# Mutating a minibinder against a Phytophthora Sel1 repeat protein

Target, a Sel1 repeat family protein from Phytophthora, possibly a single domain: MYMSGTGTEKAMIYVAQNEQEALKWLIKAAEAGDPTAKSRLGEYYAFGKGGVQKDQARAVQYYKEAATAGIIRAQYNLGYLYLTGDGVPKDALQAEALFRKAAEKGFVMAMVNLAQMYRTGYGKVPKDLETARKWLELAAPHDPNAQELLKVMTEHVDATQETTATKY

Starting design, a 77-residue minibinder: DEIEEPEEIAEEFAEEIKELKKEEAREFAELLKEAEKNGNEEIEVEALIKAGGGQGYELEDVEEALKFIEEAEEEEE

Modelled complex:
Amino acid sequence: MYMSGTGTEKAMIYVAQNEQEALKWLIKAAEAGDPTAKSRLGEYYAFGKGGVQKDQARAVQYYKEAATAGIIRAQYNLGYLYLTGDGVPKDALQAEALFRKAAEKGFVMAMVNLAQMYRTGYGKVPKDLETARKWLELAAPHDPNAQELLKVMTEHVDATQETTATKY
Amino acid sequence: DEIEEPEEIAEEFAEEIKELKKEEAREFAELLKEAEKNGNEEIEVEALIKAGGGQGYELEDVEEALKFIEEAEEEEE
């Protein structure tokens, strides 16, 4: 999404120029086996940073290596790509597993995405409102979207309990 | 080749990012209402996940980069 502000545009240009300088070092570090550098290179190819062309398949390859080494951000990003099927065939169970690994290590966006999968029963992931609520409660102090999701889930639970109570 | 005054860029960005984050939160809330209305089909859930930051890259990375640059300039002085 294009940002409309002049200050945001200036900041993105400035950061992009620094990313061009960083690319050479990231390549060398990744070739030496540095999993943090592999995670960063995955992002460079996913978004075309540092002057490379976007290449989601190459991003997936780097993320897999970094995620296996335990890099939280790579676990999250790989999970997202499995969910969307960008650069890799869609696989909701792989996405759930990777989001869970990142969420267990405190990655807030993974908590929210994981909760959404449980909230709705996305793909082959069984619906589990209690697990979704627990992850959203952990995310809510840091993420307004988690707060909004909790509001909707609370209203849904209340309506269900009222309907059940009146059944008798 | 050097970018002018990172402090000034960071200040303008911070002001604008506050408004962008508010707008993104409103857009997420509206998408959530639509998803609930439509039964939370997979395409609506994917749209919510994308709206919630997707791969989580641009704004957070820019904020971190600007803070690092700002801190480096303070140490130089």

The site is largely helical. The binder's first helix runs from the target's N-terminal region, around Thr8 and Tyr14, to a patch around Leu149. Its second helix meets the target's Phe47, Tyr76, Tyr80 and Tyr122.

All structures and binding effects here are predictions, not experimental findings. Each mutant is built on the working design, the best so far, and replaces it only if it scores better. Mutations are always in the binder, and the contact partners named are the target's.

## L20Q, F28Y and L32F

Leu20 has no consistent partner. Phe28 rests against the target's Asn145 and Leu149, and Leu32 against Glu148, Leu149 and Val152.

The mutant is far inferior by the score, and the model cannot place it reliably. Enlarging two neighbors may crowd the Leu149 patch, although the mutations cannot be judged separately.

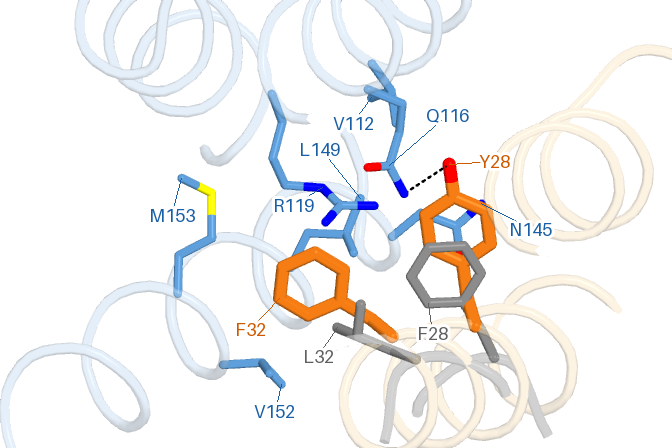
L32F and F28Y near the target's Asn145, Leu149 and Val152, with old side chains gray, new ones orange and target residues blue. Throughout, dashed lines are the polar contacts of just the one model drawn; the text goes by what most predictions agree on, which may be fewer bonds.

## G52Y

Gly52, in the second helix, only grazes the target's Met109 and Asn145.

The calculation strongly disfavors this mutant and finds no dependable binding mode. A ring in place of a hydrogen may need room that the present arrangement does not offer.

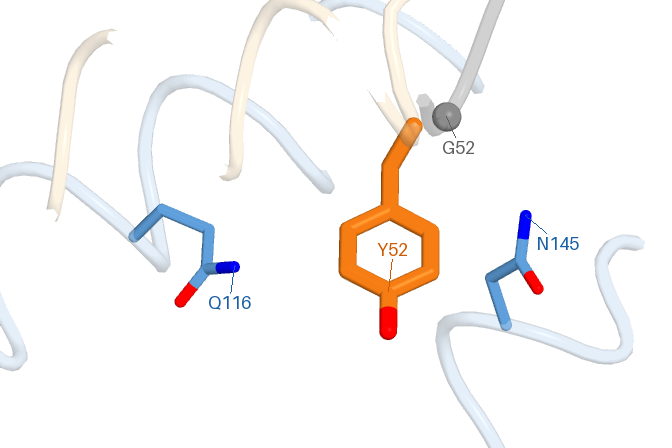
G52Y with the target's Gln116 and Asn145.

## E16F, F28W and G54K

Glu16 hydrogen-bonds to the target's Gly7 and Thr8. Phe28 lies on the Leu149 patch, and the backbone of Gly54 hydrogen-bonds to Tyr76.

A much weaker binder is expected, with its position uncertain. All three side chains grow and Glu16's hydrogen-bonding group disappears, so several causes are possible.

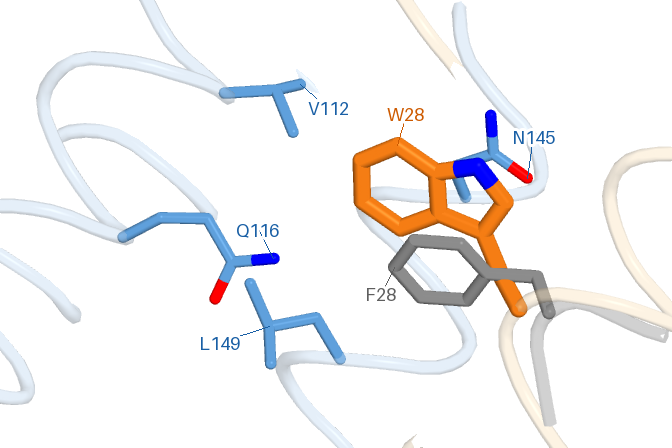
F28W among the target's Val112, Gln116, Asn145 and Leu149.

## V45L, I49S and L59K

Val45 contacts the target's Thr120 and Tyr122, while Ile49 nestles among Tyr80, Leu83, Asn113 and Gln116. Leu59 makes no lasting contact.

By the score this mutant is far inferior, and no trustworthy complex emerges. Small, polar serine would leave much of Ile49's space empty, a plausible but unisolated cause.

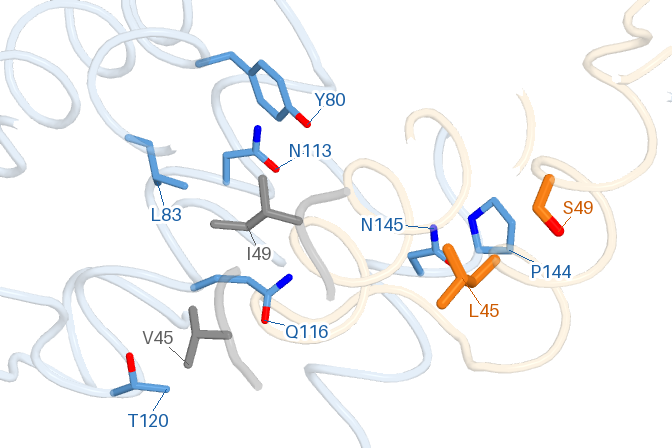
I49S and V45L, overlaid on the working design's pose, near the target's Tyr80, Leu83 and Thr120.

## P6M, I49Y and G54F

Pro6 leans on the target's Tyr14. Ile49 occupies its niche beside Tyr80, and Gly54 bonds to Tyr76 through its backbone.

The combination is heavily disfavored by the calculation, which leaves the docking unresolved. Both a smaller and a larger residue at binder position 49 have now accompanied large losses, suggesting a size-sensitive niche, though other mutations came along each time.

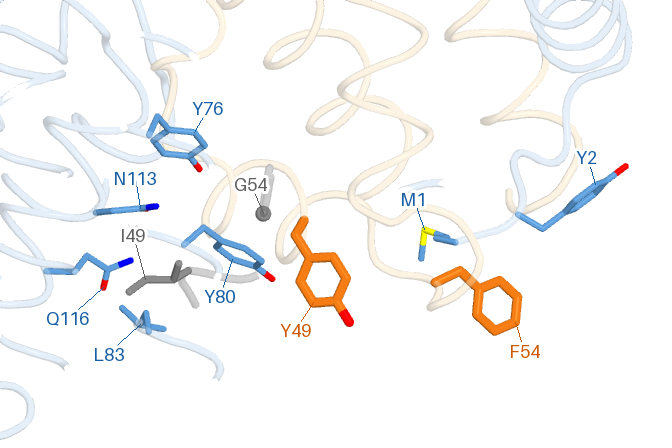
I49Y and G54F, overlaid on the working design's pose, near the target's Tyr76, Tyr80 and Leu83.

## I3V, E42V and K50I

Ile3 touches the target's Tyr14. Glu42 lies against Tyr122 and hydrogen-bonds to the Gly123 backbone, while Lys50 brushes Tyr80 and Thr84.

This is expected to be a far weaker binder, and its placement is unreliable. Valine cannot make Glu42's hydrogen bond, and two new β-branched residues may also destabilize the second helix.

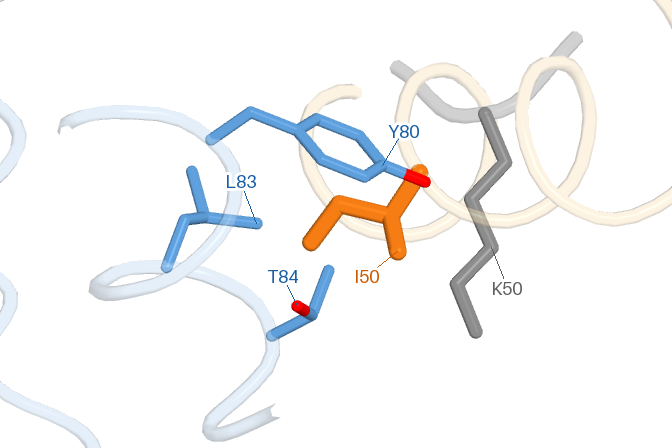
K50I, overlaid on the working design's pose, beside the target's Tyr80, Leu83 and Thr84.

## E16F

Glu16 rests on the target's Gly7 and hydrogen-bonds to Thr8 and to the backbone of both residues.

Alone, the mutation is far inferior by the score, with no settled pose. Phenylalanine cannot supply those bonds, and in this background apparently nothing compensates.

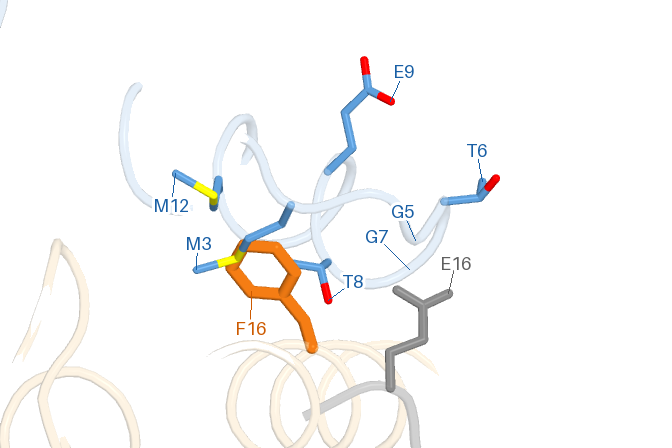
E16F, overlaid on the working design's pose, near the target's Gly7, Thr8 and Met12.

## I3V, F28Y and E46Y

Ile3 contacts the target's Tyr14, and Phe28 contacts Asn145 and Leu149. Glu46 forms a salt bridge with Lys90 and hydrogen-bonds to Tyr122.

The calculation disfavors the mutant by a wide margin and cannot dock it convincingly. Losing the salt bridge may contribute, as may putting a hydroxyl near nonpolar Leu149.

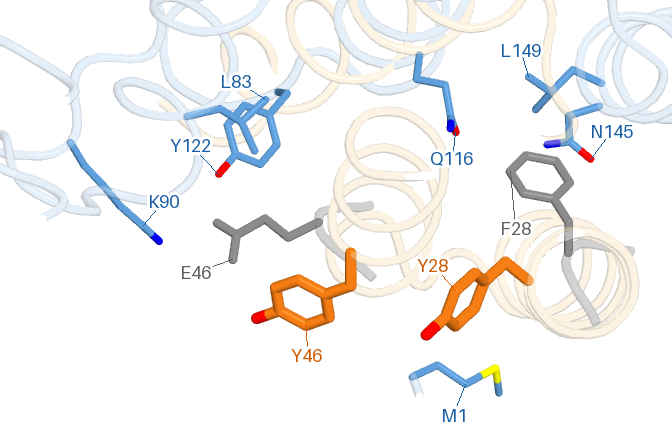
E46Y and F28Y, overlaid on the working design's pose, with the target's Lys90, Tyr122 and Leu149.

## A25K, E42K and E60M

Ala25 sits against the target's Pro144, and Glu42 engages Tyr122 and Gly123. Glu60 lightly touches Arg73 and Met109.

Much weaker binding is expected, and the complex is poorly defined. The binder becomes considerably less negative, which may suit the target's nearby Arg73 and Lys90 badly.

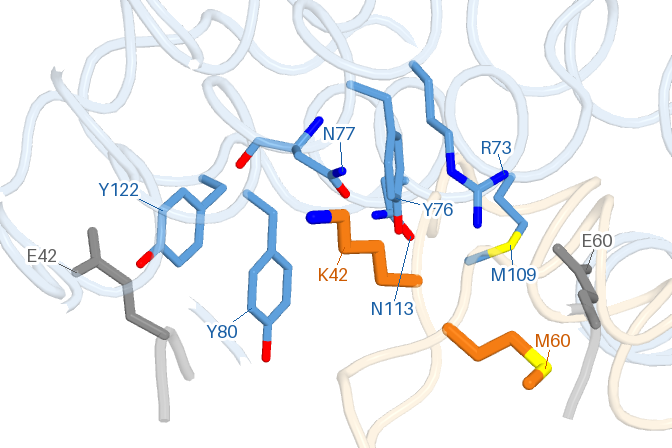
E42K and E60M, overlaid on the working design's pose, with the target's Arg73, Met109 and Tyr122.

## A29K, G52Y and G53H

Ala29 contacts the target's Glu148. Gly52 and Gly53 both skim Met109, and Gly52 also skims Asn145.

This mutant is superior by the score and becomes the working design. The pose shifts. Tyr52 lies against the target's Met109, Val112, Asp143 and Asn145, hydrogen-bonding to Asp143. His53 meets Phe47, Tyr76 and Tyr80, hydrogen-bonding to Tyr76. Lys29 stays against Glu148, despite the like charge of Lys151 nearby.

Elsewhere, the binder's Lys50 and Tyr57 gain contacts, while Gly54 loses its bond to Tyr76 and Leu48 leaves Gln116. Rings with polar groups seem to suit this mixed surface. Since G52Y alone lost heavily, its accommodation probably depends on one or both companions and the shifted pose.

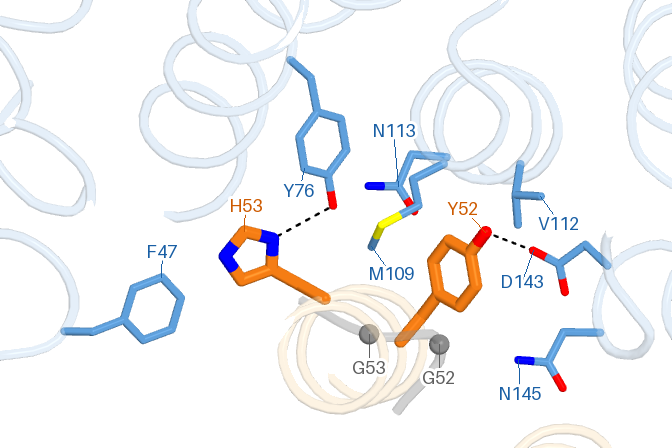
G52Y and G53H among the target's Phe47, Tyr76, Met109, Val112 and Asp143.

## E60Q

In the current pose, Glu60 forms a salt bridge with the target's Arg73.

The score is essentially unchanged, so Glu60 stays. Gln60 hydrogen-bonds to the same arginine, suggesting that a neutral polar partner is enough.

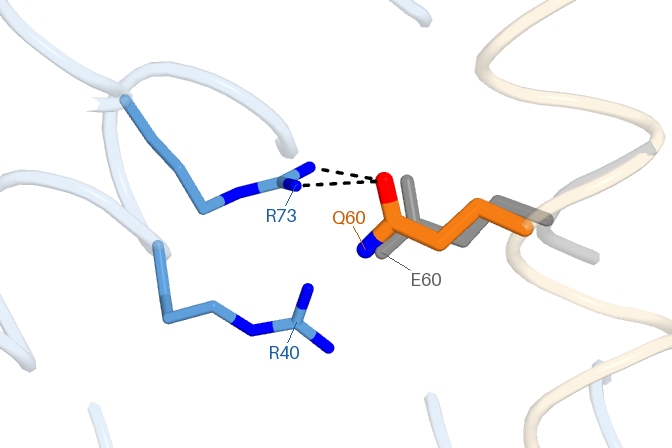
E60Q with the target's Arg40 and Arg73.

## A25E

Ala25 now makes only glancing contact with the target's Asn145.

The calculation favors the mutant, and A25E is carried forward. Glu25 reaches the target's Pro144, while the binder's His53 loses contact with Phe47. No new salt bridge appears, so the benefit may come from the longer side chain covering the proline ring.

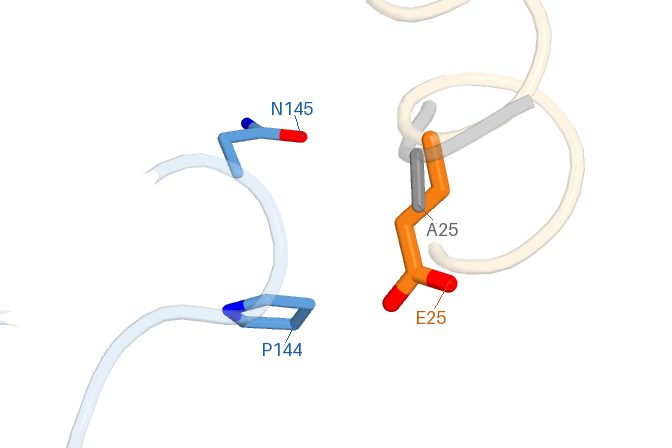
A25E beside the target's Pro144 and Asn145.

## E58I

Glu58 has no persistent target partner in the working design.

The mutant is expected to be a weaker binder and is set aside. Ile58 finds no partner either, although the binder's Val62 gains contact with Met3. The contacts do not explain the decline; isoleucine may simply suit this helical position less well.

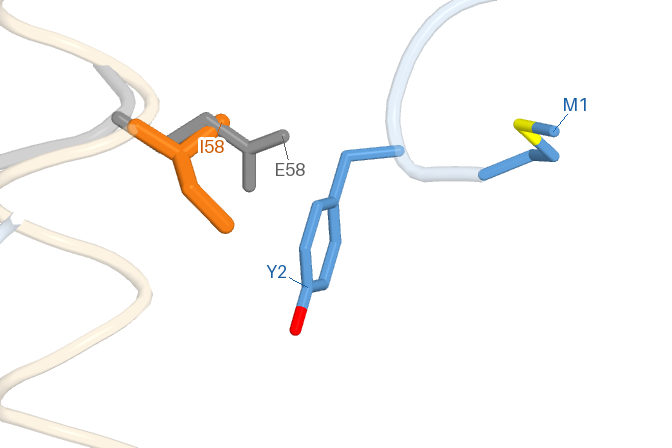
E58I with the target's Met1 and Tyr2.

## F13Y, K29R and L32F

Phe13 lies over the target's Gly7, Thr8 and Ala11. Lys29 touches Glu148, and Leu32 contacts Glu148, Leu149 and Val152.

These mutations are strongly disfavored by the calculation and yield no credible pose. Both mutants containing L32F have lost heavily, consistent with limited room there, but Tyr13's added hydroxyl could also be responsible.

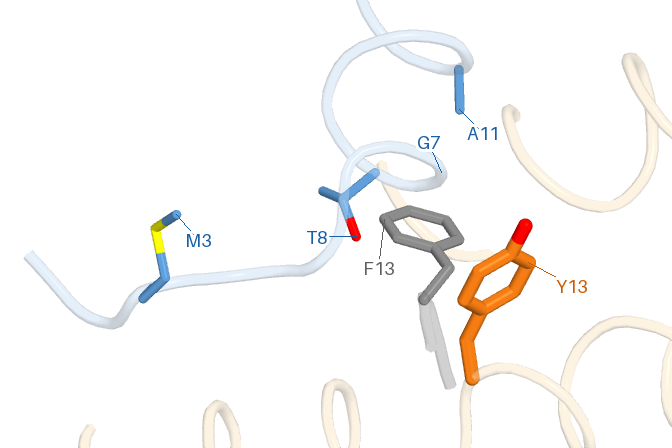
F13Y near the target's Met3, Gly7, Thr8 and Ala11.

## E36L

Glu36 forms a salt bridge with the target's Arg119 and rests against Val152.

The mutant is about level by the score, and Glu36 is retained. Leu36 keeps the Val152 contact without the salt bridge. Either that ion pair contributes little, or leucine's nonpolar surface offsets its loss.

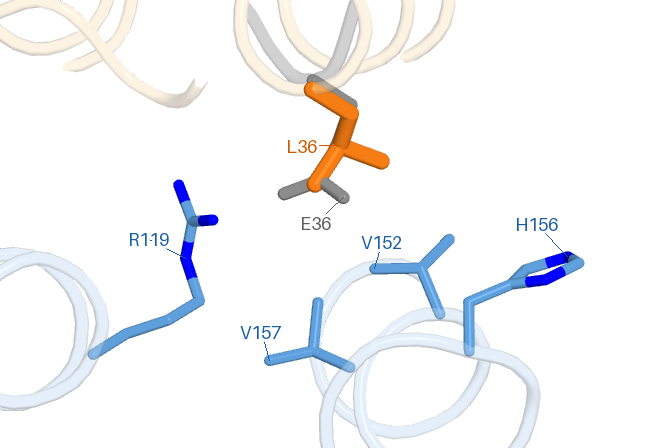
E36L near the target's Arg119, Val152, His156 and Val157.

## E16F, D61R and A65G

Glu16 hydrogen-bonds to the target's Thr8. Asp61 forms a salt bridge with the target's Lys49 but sits near its like-charged Glu19. Ala65 touches Ala11.

A stronger binder is expected, and all three mutations enter the working design. Phe16 lies against the target's Tyr2 and Thr8. Arg61 runs along Val15 and forms a salt bridge with the target's Glu19, while Gly65 only brushes Val15. The binder's Phe13 gains Met12, His53 regains Phe47, and Tyr57 trades Glu43 and Arg73 for Lys49.

Turning repulsion into attraction is a plausible benefit, but no mutant isolates it. E16F alone lost heavily in the starting design, so its effect appears to depend on context.

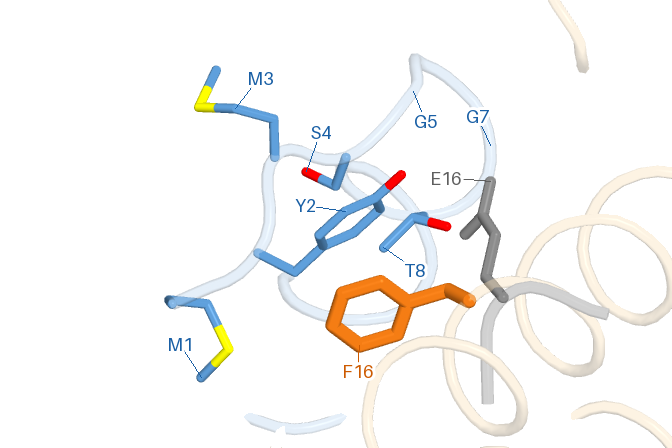
E16F near the target's Tyr2, Gly7 and Thr8.

## E19K, E41P and G56V

The binder's Glu19 rests against the target's Tyr2. Glu41, in the connecting loop, has no regular partner, and Gly56 just reaches Met109.

The mutant is inferior by the score and is not kept. Pro41 gains the target's Thr120 and Val56 gains Met109, with further new contacts elsewhere. However, Lys19 leaves Tyr2, and the binder's Asn40 loses both Arg119 and Thr120. Proline may reshape the loop at a cost that outweighs the gains.

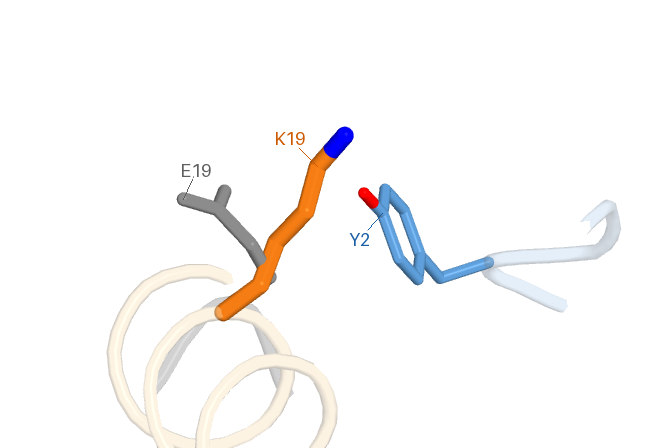
E19K beside the target's Tyr2.

## The resulting design

The best design carries E16F, A25E, A29K, G52Y, G53H, D61R and A65G. It is far superior to the start by the score, and its interface is predicted with confidence.

Final sequence: DEIEEPEEIAEEFAEFIKELKKEEEREFKELLKEAEKNGNEEIEVEALIKAYHGQGYELERVEEGLKFIEEAEEEEE

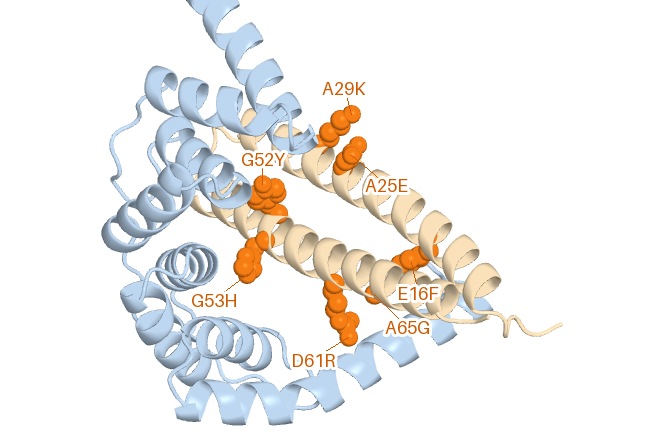
The whole final complex, with the target pale blue, the binder pale orange and side chains that differ from the start as orange spheres.

## What this target wants from a binder

At the center, the predictions favor polar rings, introduced together with Lys29: binder Tyr52 between the target's Met109 and Asp143, and His53 among its Phe47, Tyr76 and Tyr80. They also favor keeping nonpolar Ile49 beside the target's Leu83, Phe28 and Leu32 on Leu149, and Phe13 over Ala11, although these positions were changed only in combinations.

Toward the target's N-terminus, the favored set is Phe16 against Tyr2, Arg61 paired with the target's Glu19, and Gly65. Elsewhere, the calculation prefers glutamate to alanine at binder position 25, beside Pro144. The best design also retains polar links from Asn40, Glu42 and Glu46 to the target's Arg119, Gly123 and Lys90, respectively. The salt bridges made by binder positions 36 and 60 each appear replaceable.

The predictions argue against enlarging binder residues 28 and 32, resizing Ile49, or placing isoleucine at position 58, where it finds no partner. They also disfavor G52Y or E16F alone in the starting design: both rings are accepted only alongside other mutations.